A tryptophan on a strand of the target, a DUF3630 family protein from Pedobacter, lay amid the surface addressed by this antibody Fv. Around it were aliphatic side chains, charged loop residues and part of a helix. The structures were all modeled, so every effect on binding described here is a prediction and not a measurement.

Target sequence: MAIYFKNEIPVVTIIHQIEKFLGESGFKSVLDYKEITLYVYDTADKAVLSIRFWLEGVEYKKLYADTAPEIDKLYNDIEHIILEY

Starting design: VH: EVQLQQSGAELVRAGSSVKMSCKASGYTSPFDAMNWVKQRPGQGLEWIGYIVLGNGRTKYNEKFKGKTTLTVDKSSSTAYMQLRSLTSEDSAVYFCARTDSDSSPFSMVYWGQGTTLTVSS VL: DISMTQGTSSLSARLGDRVTISCRASQDISFFLNWYQQKPDGTVSLLIYYTDNLDSGVPSRFSGSGSGTDYSLTISTLEQEDIATYFCQQSYTRSTTFGGGTKLEIK

The predicted pose of the binder on its target:
Amino acid sequence: MAIYFKNEIPVVTIIHQIEKFLGESGFKSVLDYKEITLYVYDTADKAVLSIRFWLEGVEYKKLYADTAPEIDKLYNDIEHIILEY
Amino acid sequence: EVQLQQSGAELVRAGSSVKMSCKASGYTSPFDAMNWVKQRPGQGLEWIGYIVLGNGRTKYNEKFKGKTTLTVDKSSSTAYMQLRSLTSEDSAVYFCARTDSDSSPFSMVYWGQGTTLTVSS
Amino acid sequence: DISMTQGTSSLSARLGDRVTISCRASQDISFFLNWYQQKPDGTVSLLIYYTDNLDSGVPSRFSGSGSGTDYSLTISTLEQEDIATYFCQQSYTRSTTFGGGTKLEIK
């Protein structure tokens, strides 16, 4: 799934907002600094989502087809987290 | 292998406009941005702006708003830069430079050879 | 806009020297700092992205470091082919900015 940003704020600020949201929602995440990709982990420490950043937006995807319902909900809600309410 | 091929040198009169091109060969992504960079003789690199290849969204350096228009033709993978109301200050080499959203999305990974513009009075 | 300052516009060194080129941002750029090499024939190429990642095919004698506002490019052992002008660039904001460049010459 690919989403273009609506606002002019720095991409680093957007990454930070997403990391904060994930932590508040109980998801562990790790930023890969080479590709500027945020990996989201389930409670078993398995990477289940990736959120890749570029200048004007993100590409995010499930790393496995068979994921828990809370991961499926997060995947479907990610547009609102990235863009705004 | 990605290569950027820029259009040839231009000699133009002050007050006119010019449009130069940058054609990508090889794979491109709609998420990639084509940057344009100015370099006057003996000077450094100055960022002009970029255009996102997939949706045509642009970002301009404030110094170049009003001077510059960036466009893209998705079907030919060609980006264009138009400069208007040319003066001697516009005489420079102009580079196109593209991001790579699959590996290094926040840097100018691929560079064209540059297009030399000479503005005569 | 974020200004980028390379404190030295020209630097002379001998073959085999360790060379360090500095770059300072007007604000914290959180490692969003790239380095470019411009050869004497005018060709430009990416060397280092996101502070310390070497682009594909860049020799291991090149390295980058820094944080916050202060960043450096180091050539561990200067070779003839490294004679070029080196530019830093912040990519923290979409309105990206180049440093003024540092021309590296042989003594």

Residues are numbered sequentially along each chain, not by an antibody scheme. Binder residues are marked heavy or light, and each design was compared with the incumbent, the best design up to that point.

Heavy Phe106Lys + light Tyr50Val gave a much poorer predicted binder. Heavy Phe106, in CDR-H3, had rested among target Val11, Ile36, Phe53, Trp54 and Leu55, and light Tyr50, in CDR-L2, against target Tyr33 and Ile36. The new complex could not be modeled reliably. Placing a charge in so hydrophobic a patch was a likely cause, although the swaps were not separated.

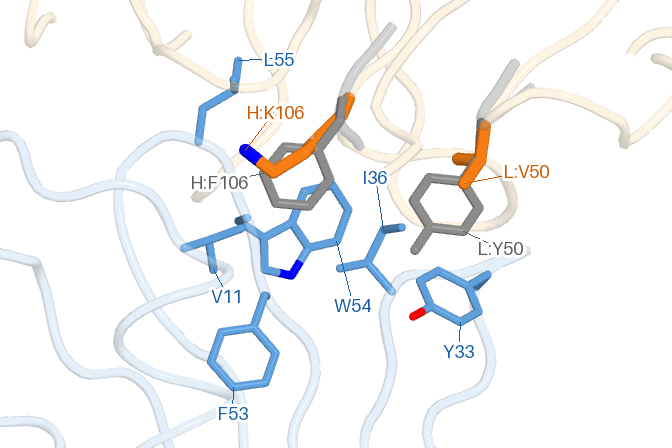
Heavy Phe106Lys + light Tyr50Val near target Val11, Tyr33, Ile36 and Trp54, with old side chains gray, new ones orange and target residues blue. Throughout, dashed lines are the polar contacts of just the one model drawn; only those that persist from model to model count as bonds in the text.

With heavy Phe31Met + heavy Ser101Asn, predicted binding was essentially unchanged. In CDR-H1, methionine kept the phenylalanine's contact with target Trp54 but traded Ala2 and Tyr4 for Glu59. In CDR-H3, the asparagine no longer touched target Trp54 as serine had, and its backbone hydrogen-bonded to target Arg52. Gains and losses elsewhere may also have offset each other, and the starting design remained the incumbent.

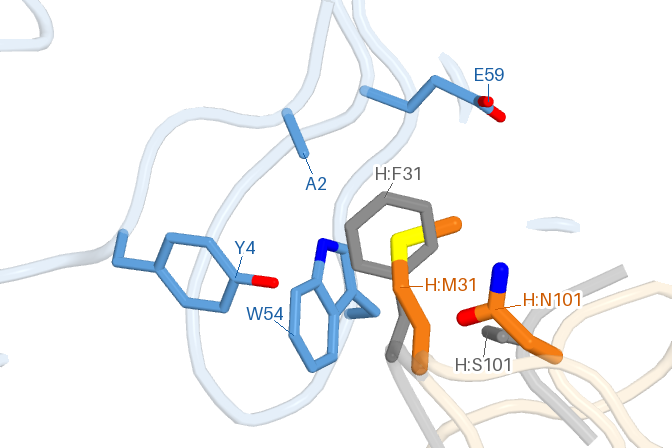
Heavy Phe31Met + heavy Ser101Asn with target Ala2, Tyr4, Trp54 and Glu59.

Heavy Phe31Arg + heavy Tyr50Ile made a far poorer predicted binder, for which no dependable arrangement emerged. The first swap put a charge where a ring had met target Ala2, Tyr4 and Trp54. The second, in CDR-H2, removed the tyrosine that had hydrogen-bonded to target Glu56, a bond an isoleucine side chain cannot make. Either change could have been responsible.

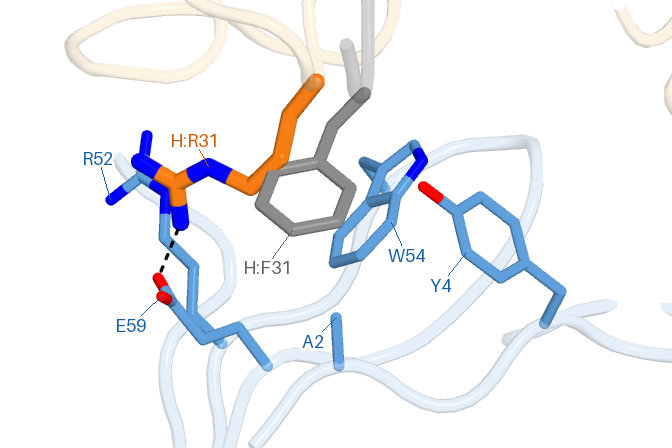
Heavy Phe31Arg with target Ala2, Tyr4, Arg52, Trp54 and Glu59.

Light Ser30Asp + light Tyr50Val produced a better predicted binder and became the incumbent. The CDR-L1 serine had only grazed target Val12, whereas aspartate hydrogen-bonded to target His16 and Tyr33, both able to donate to a carboxylate. The valine retained target Tyr33 but lost Ile36, while light Phe31 gained target Tyr33 and light Thr93 gained target Pro10. Valine was evidently tolerable here, which pointed to the lysine as the problem in the first design.

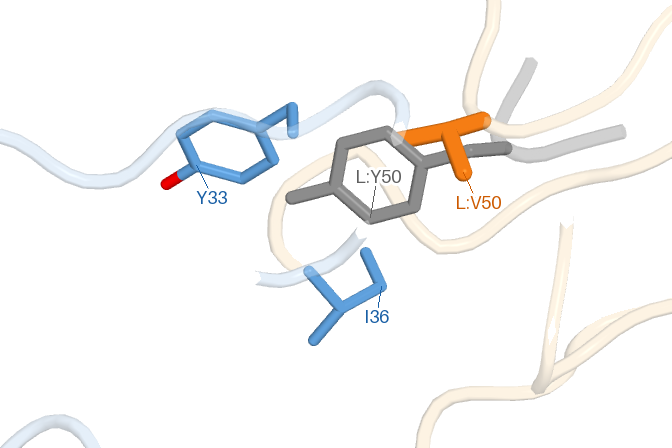
Light Tyr50Val beside target Tyr33 and Ile36.

A much poorer predicted binder came from heavy Phe106Tyr + light Arg94Asp, and its placement on the target was uncertain. In CDR-L3, light Arg94 had hydrogen-bonded to the backbone of target Asn7, Ile9 and Leu55 and lain against Glu8. Aspartate could not donate those bonds and might have been repelled by the glutamate. The tyrosine also brought a hydroxyl into the hydrophobic patch, so the cause remained ambiguous.

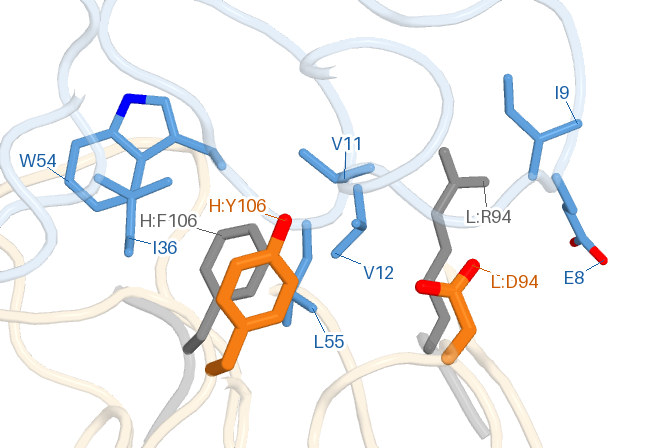
Heavy Phe106Tyr + light Arg94Asp near target Glu8, Ile9, Val11, Ile36 and Leu55.

The framework swap light Tyr49Phe was neither a better nor a poorer predicted binder and was not retained. Both rings lay against target Lys34, suggesting that the hydroxyl contributed little.

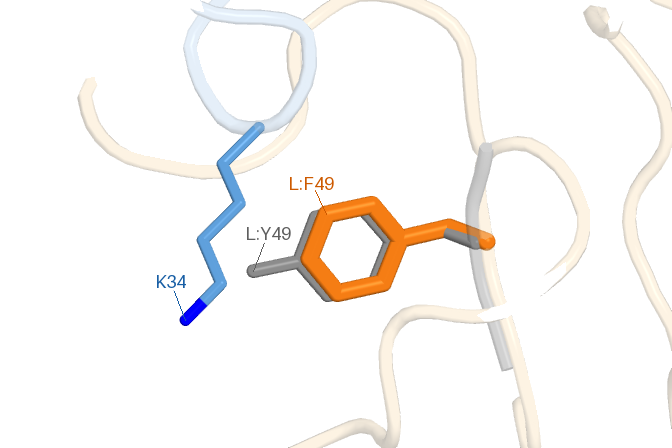
Light Tyr49Phe beside target Lys34.

Heavy Arg57Phe + heavy Phe106Trp came out level with the incumbent in predicted binding and was not kept. In CDR-H2, the arginine's salt bridge to target Glu56 and hydrogen bond to the target Phe5 backbone gave way to a glancing contact with Glu56. The tryptophan covered the hydrophobic patch, extended to target Val12 and Ile15, and hydrogen-bonded to the target Phe53 backbone. The larger ring may have compensated for the lost arginine, but neither swap was tested alone.

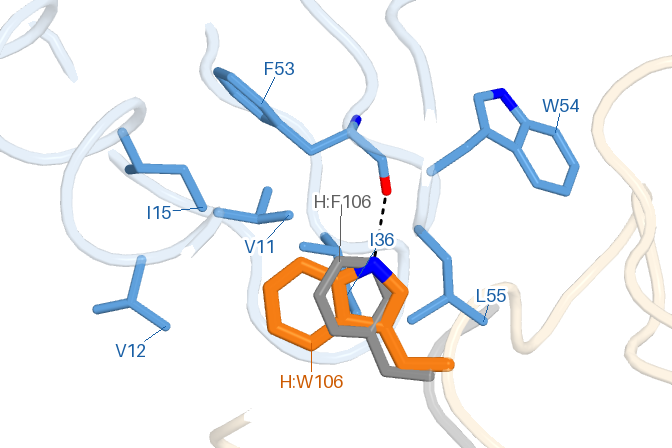
Heavy Phe106Trp among target Val11, Val12, Ile15, Ile36, Phe53, Trp54 and Leu55.

Heavy Pro30Gln + heavy Ser104Asn yielded a better predicted binder, and both swaps were carried forward. The CDR-H1 proline had made no lasting contact, but glutamine hydrogen-bonded to target Tyr4. In CDR-H3, the serine had merely brushed target Lys34, whereas asparagine hydrogen-bonded to the backbone of target Tyr33 and Lys34 and touched Ile36. Both amides appeared to reach polar groups their predecessors could not, although heavy Phe106 lost its contact with target Phe53.

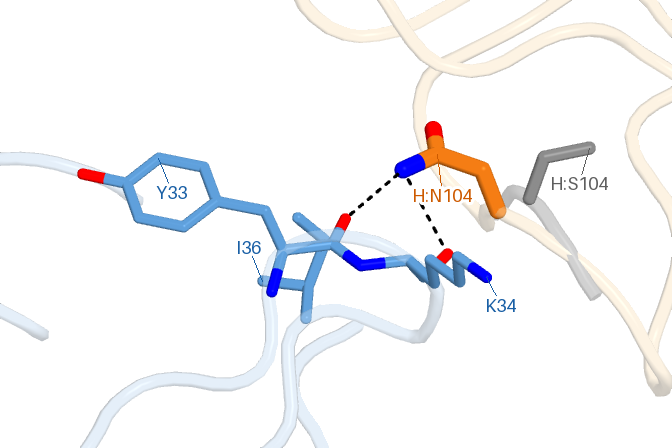
Heavy Ser104Asn with target Tyr33, Lys34 and Ile36.

The CDR-H3 pair heavy Ser101Ala + heavy Pro105Ala was a poorer predicted binder. Heavy Ala101 preserved the backbone hydrogen bond to target Arg52 and added contact with Trp54. Heavy Pro105 had touched target Glu35, Ile36 and Trp54, but its replacement reached only Trp54. Losing the proline's surface, and perhaps its stiffening of the loop, was the more plausible explanation.

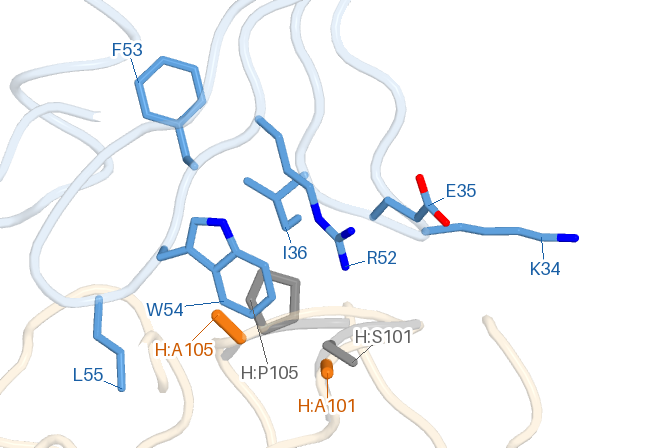
Heavy Ser101Ala + heavy Pro105Ala near target Glu35, Ile36, Arg52 and Trp54.

Light Tyr92Phe + light Arg94Val proved a far poorer predicted binder. In CDR-L3, phenylalanine met target Val12 just as tyrosine had. Valine, however, made no sustained contact, and the arginine's bonds to the backbone of target Asn7, Ile9 and Leu55 disappeared, along with some heavy-chain contacts. Together with the earlier aspartate, this suggested that the site needed a long hydrogen-bond donor.

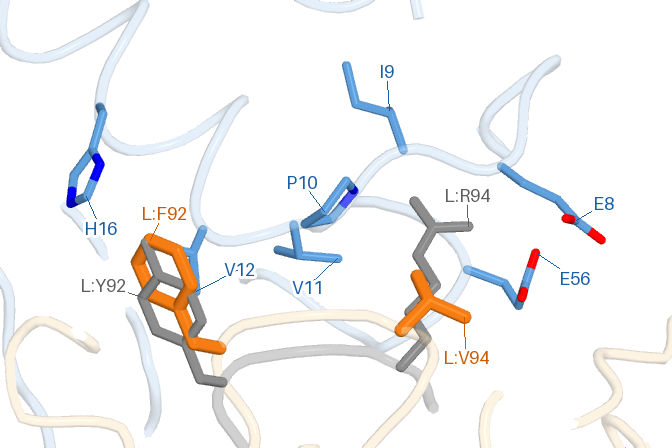
Light Tyr92Phe + light Arg94Val near target Glu8, Ile9, Pro10, Val12 and Glu56.

Heavy Arg57Trp + heavy Phe106Leu also gave a much poorer predicted binder. The tryptophan leaned on target Tyr4 but replaced neither the Glu56 salt bridge nor the Phe5 backbone bond. Leucine held target Ile36 and Leu55 while giving up Val11 and Trp54. Because the arginine had earlier been lost without net cost alongside a larger ring at heavy 106, an underfilled patch probably contributed.

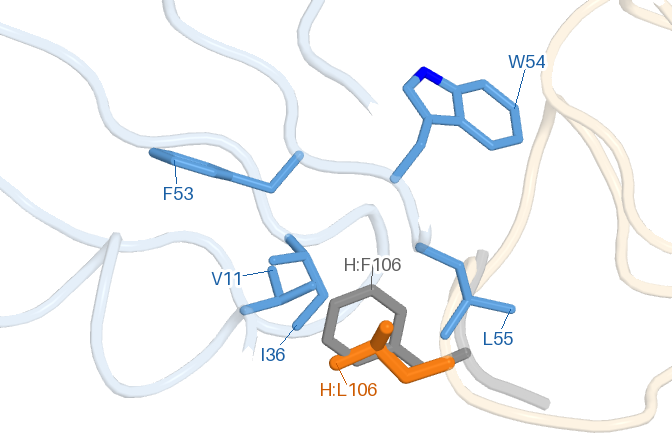
Heavy Phe106Leu among target Val11, Ile36, Phe53, Trp54 and Leu55.

On its own, heavy Thr99Asp made a far poorer predicted binder. Both side chains at this CDR-H3 position only skimmed target Leu55, so the contacts did not explain the result. An unpaired charge beside a hydrophobic residue was one possibility.

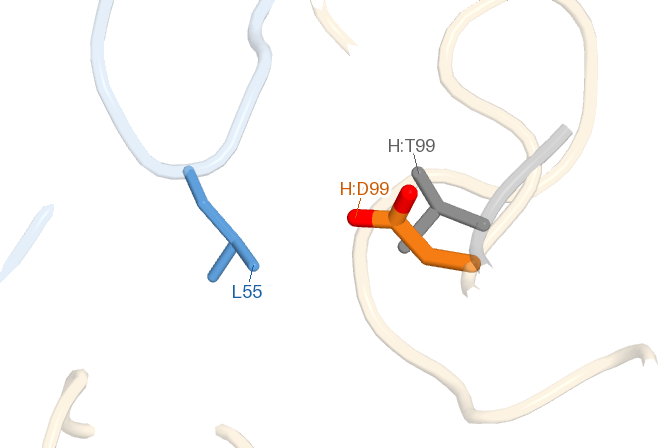
Heavy Thr99Asp beside target Leu55.

The design with light Phe32Leu + light Tyr49Trp was a much poorer predicted binder. In CDR-L1, leucine kept target Val12 but lost the phenylalanine's contact with Tyr33. Tryptophan made only faint contact with target Tyr33 and Lys34, where tyrosine had sat against the lysine, and heavy Asn104 lost its bond to the target Tyr33 backbone. One ring removed and another enlarged may together have spoiled the fit around this target loop.

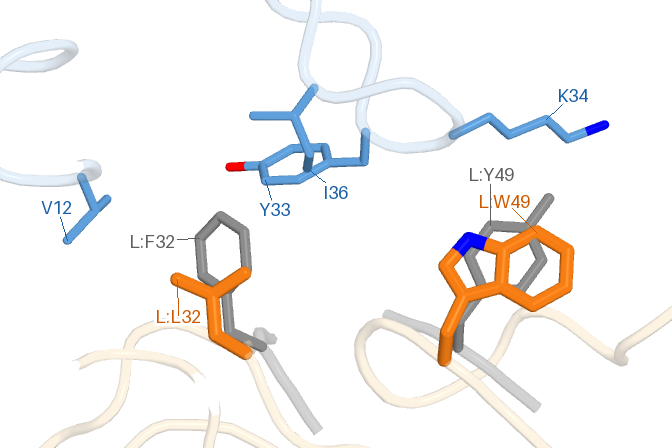
Light Phe32Leu + light Tyr49Trp with target Val12, Tyr33, Lys34 and Ile36.

Heavy Ala33Glu + heavy Phe106Leu resulted in a far poorer predicted binder. In CDR-H1, alanine had scarcely reached target Leu55, whereas glutamate pressed against it and hydrogen-bonded to its backbone. Leucine again lost target Val11 and Trp54. The added bond did not rescue the design, and burying a carboxylate may have carried its own cost.

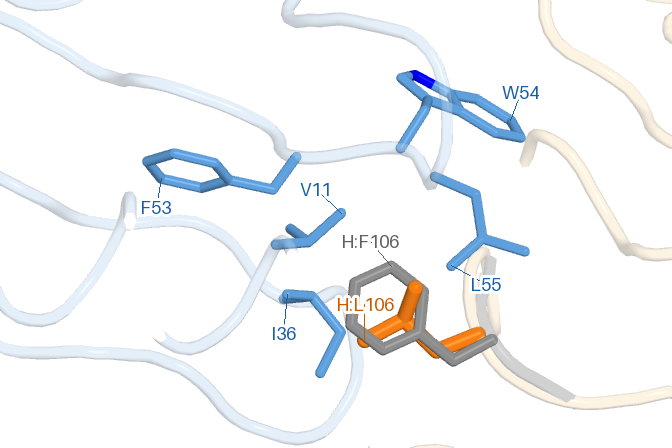
Heavy Phe106Leu with target Val11, Ile36, Trp54 and Leu55.

Heavy Phe106His, made alone, was a poorer predicted binder. Histidine retained contact with target Val11, Ile36, Trp54 and Leu55 and added a hydrogen bond to the Phe53 backbone, but heavy Asn104 lost bonds to the backbone of target Tyr33 and Lys34. The smaller, more polar ring presumably suited the patch less well, despite touching the same residues.

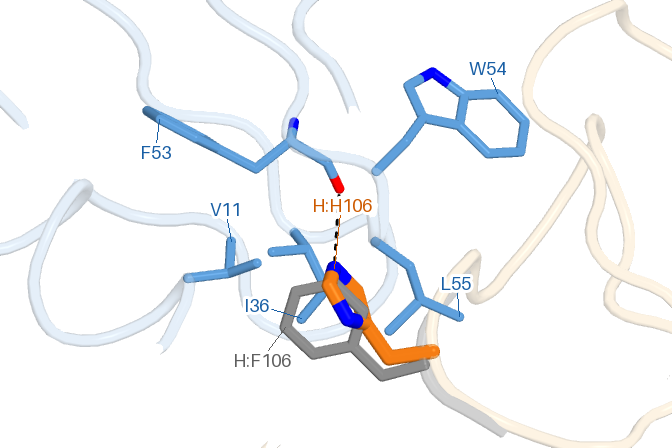
Heavy Phe106His among target Val11, Ile36, Phe53, Trp54 and Leu55.

Heavy Asp32Leu gave a better predicted binder and became the incumbent. The CDR-H1 aspartate had hardly met target Trp54, whereas leucine settled against it, although heavy Phe106 lost its own contact with that residue. The gain belonged to this swap alone and probably came from exchanging a charge for a nonpolar surface beside the indole ring.

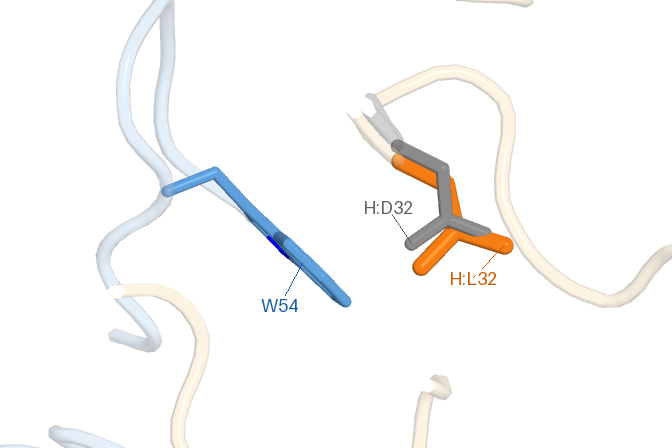
Heavy Asp32Leu beside target Trp54.

That design was the best overall, a far better predicted binder than the start, with a confidently modeled interface. It carried heavy Pro30Gln + heavy Asp32Leu + heavy Ser104Asn + light Ser30Asp + light Tyr50Val.

Final design: VH: EVQLQQSGAELVRAGSSVKMSCKASGYTSQFLAMNWVKQRPGQGLEWIGYIVLGNGRTKYNEKFKGKTTLTVDKSSSTAYMQLRSLTSEDSAVYFCARTDSDSNPFSMVYWGQGTTLTVSS VL: DISMTQGTSSLSARLGDRVTISCRASQDIDFFLNWYQQKPDGTVSLLIYVTDNLDSGVPSRFSGSGSGTDYSLTISTLEQEDIATYFCQQSYTRSTTFGGGTKLEIK

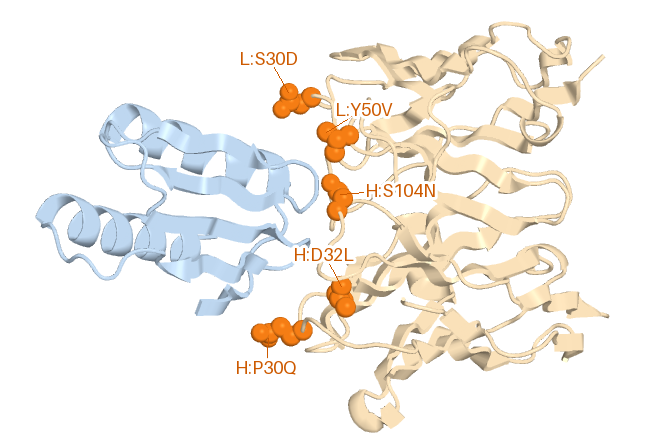
The whole final complex, with the target pale blue, the binder pale orange and side chains that differ from the start shown as orange spheres.

Taken together, the predictions favored a hydrophobic center bordered by well-placed polar groups. Target Trp54 was best served by nonpolar neighbors, namely heavy Phe31, Leu32 and Pro105. The patch formed by target Val11, Ile36 and Leu55 favored a large, mostly nonpolar ring at heavy 106: phenylalanine, or possibly tryptophan. At the border, the favored designs used amides at heavy 30 and 104 for target Tyr4 and the Tyr33 and Lys34 backbone, and aspartate at light 30 for target His16. They retained light Arg94 for the target backbone at Asn7, Ile9 and Leu55, heavy Tyr50 and Arg57 for target Glu56, and modest aromatic rings at light 32 and 49.

The predictions most directly disfavored aspartate at heavy 32 or 99 and histidine at heavy 106. On the weaker evidence of paired swaps, they also argued against lysine, leucine or tyrosine at heavy 106, added charges at heavy 31 or 33, and the loss of heavy Pro105 or light Arg94.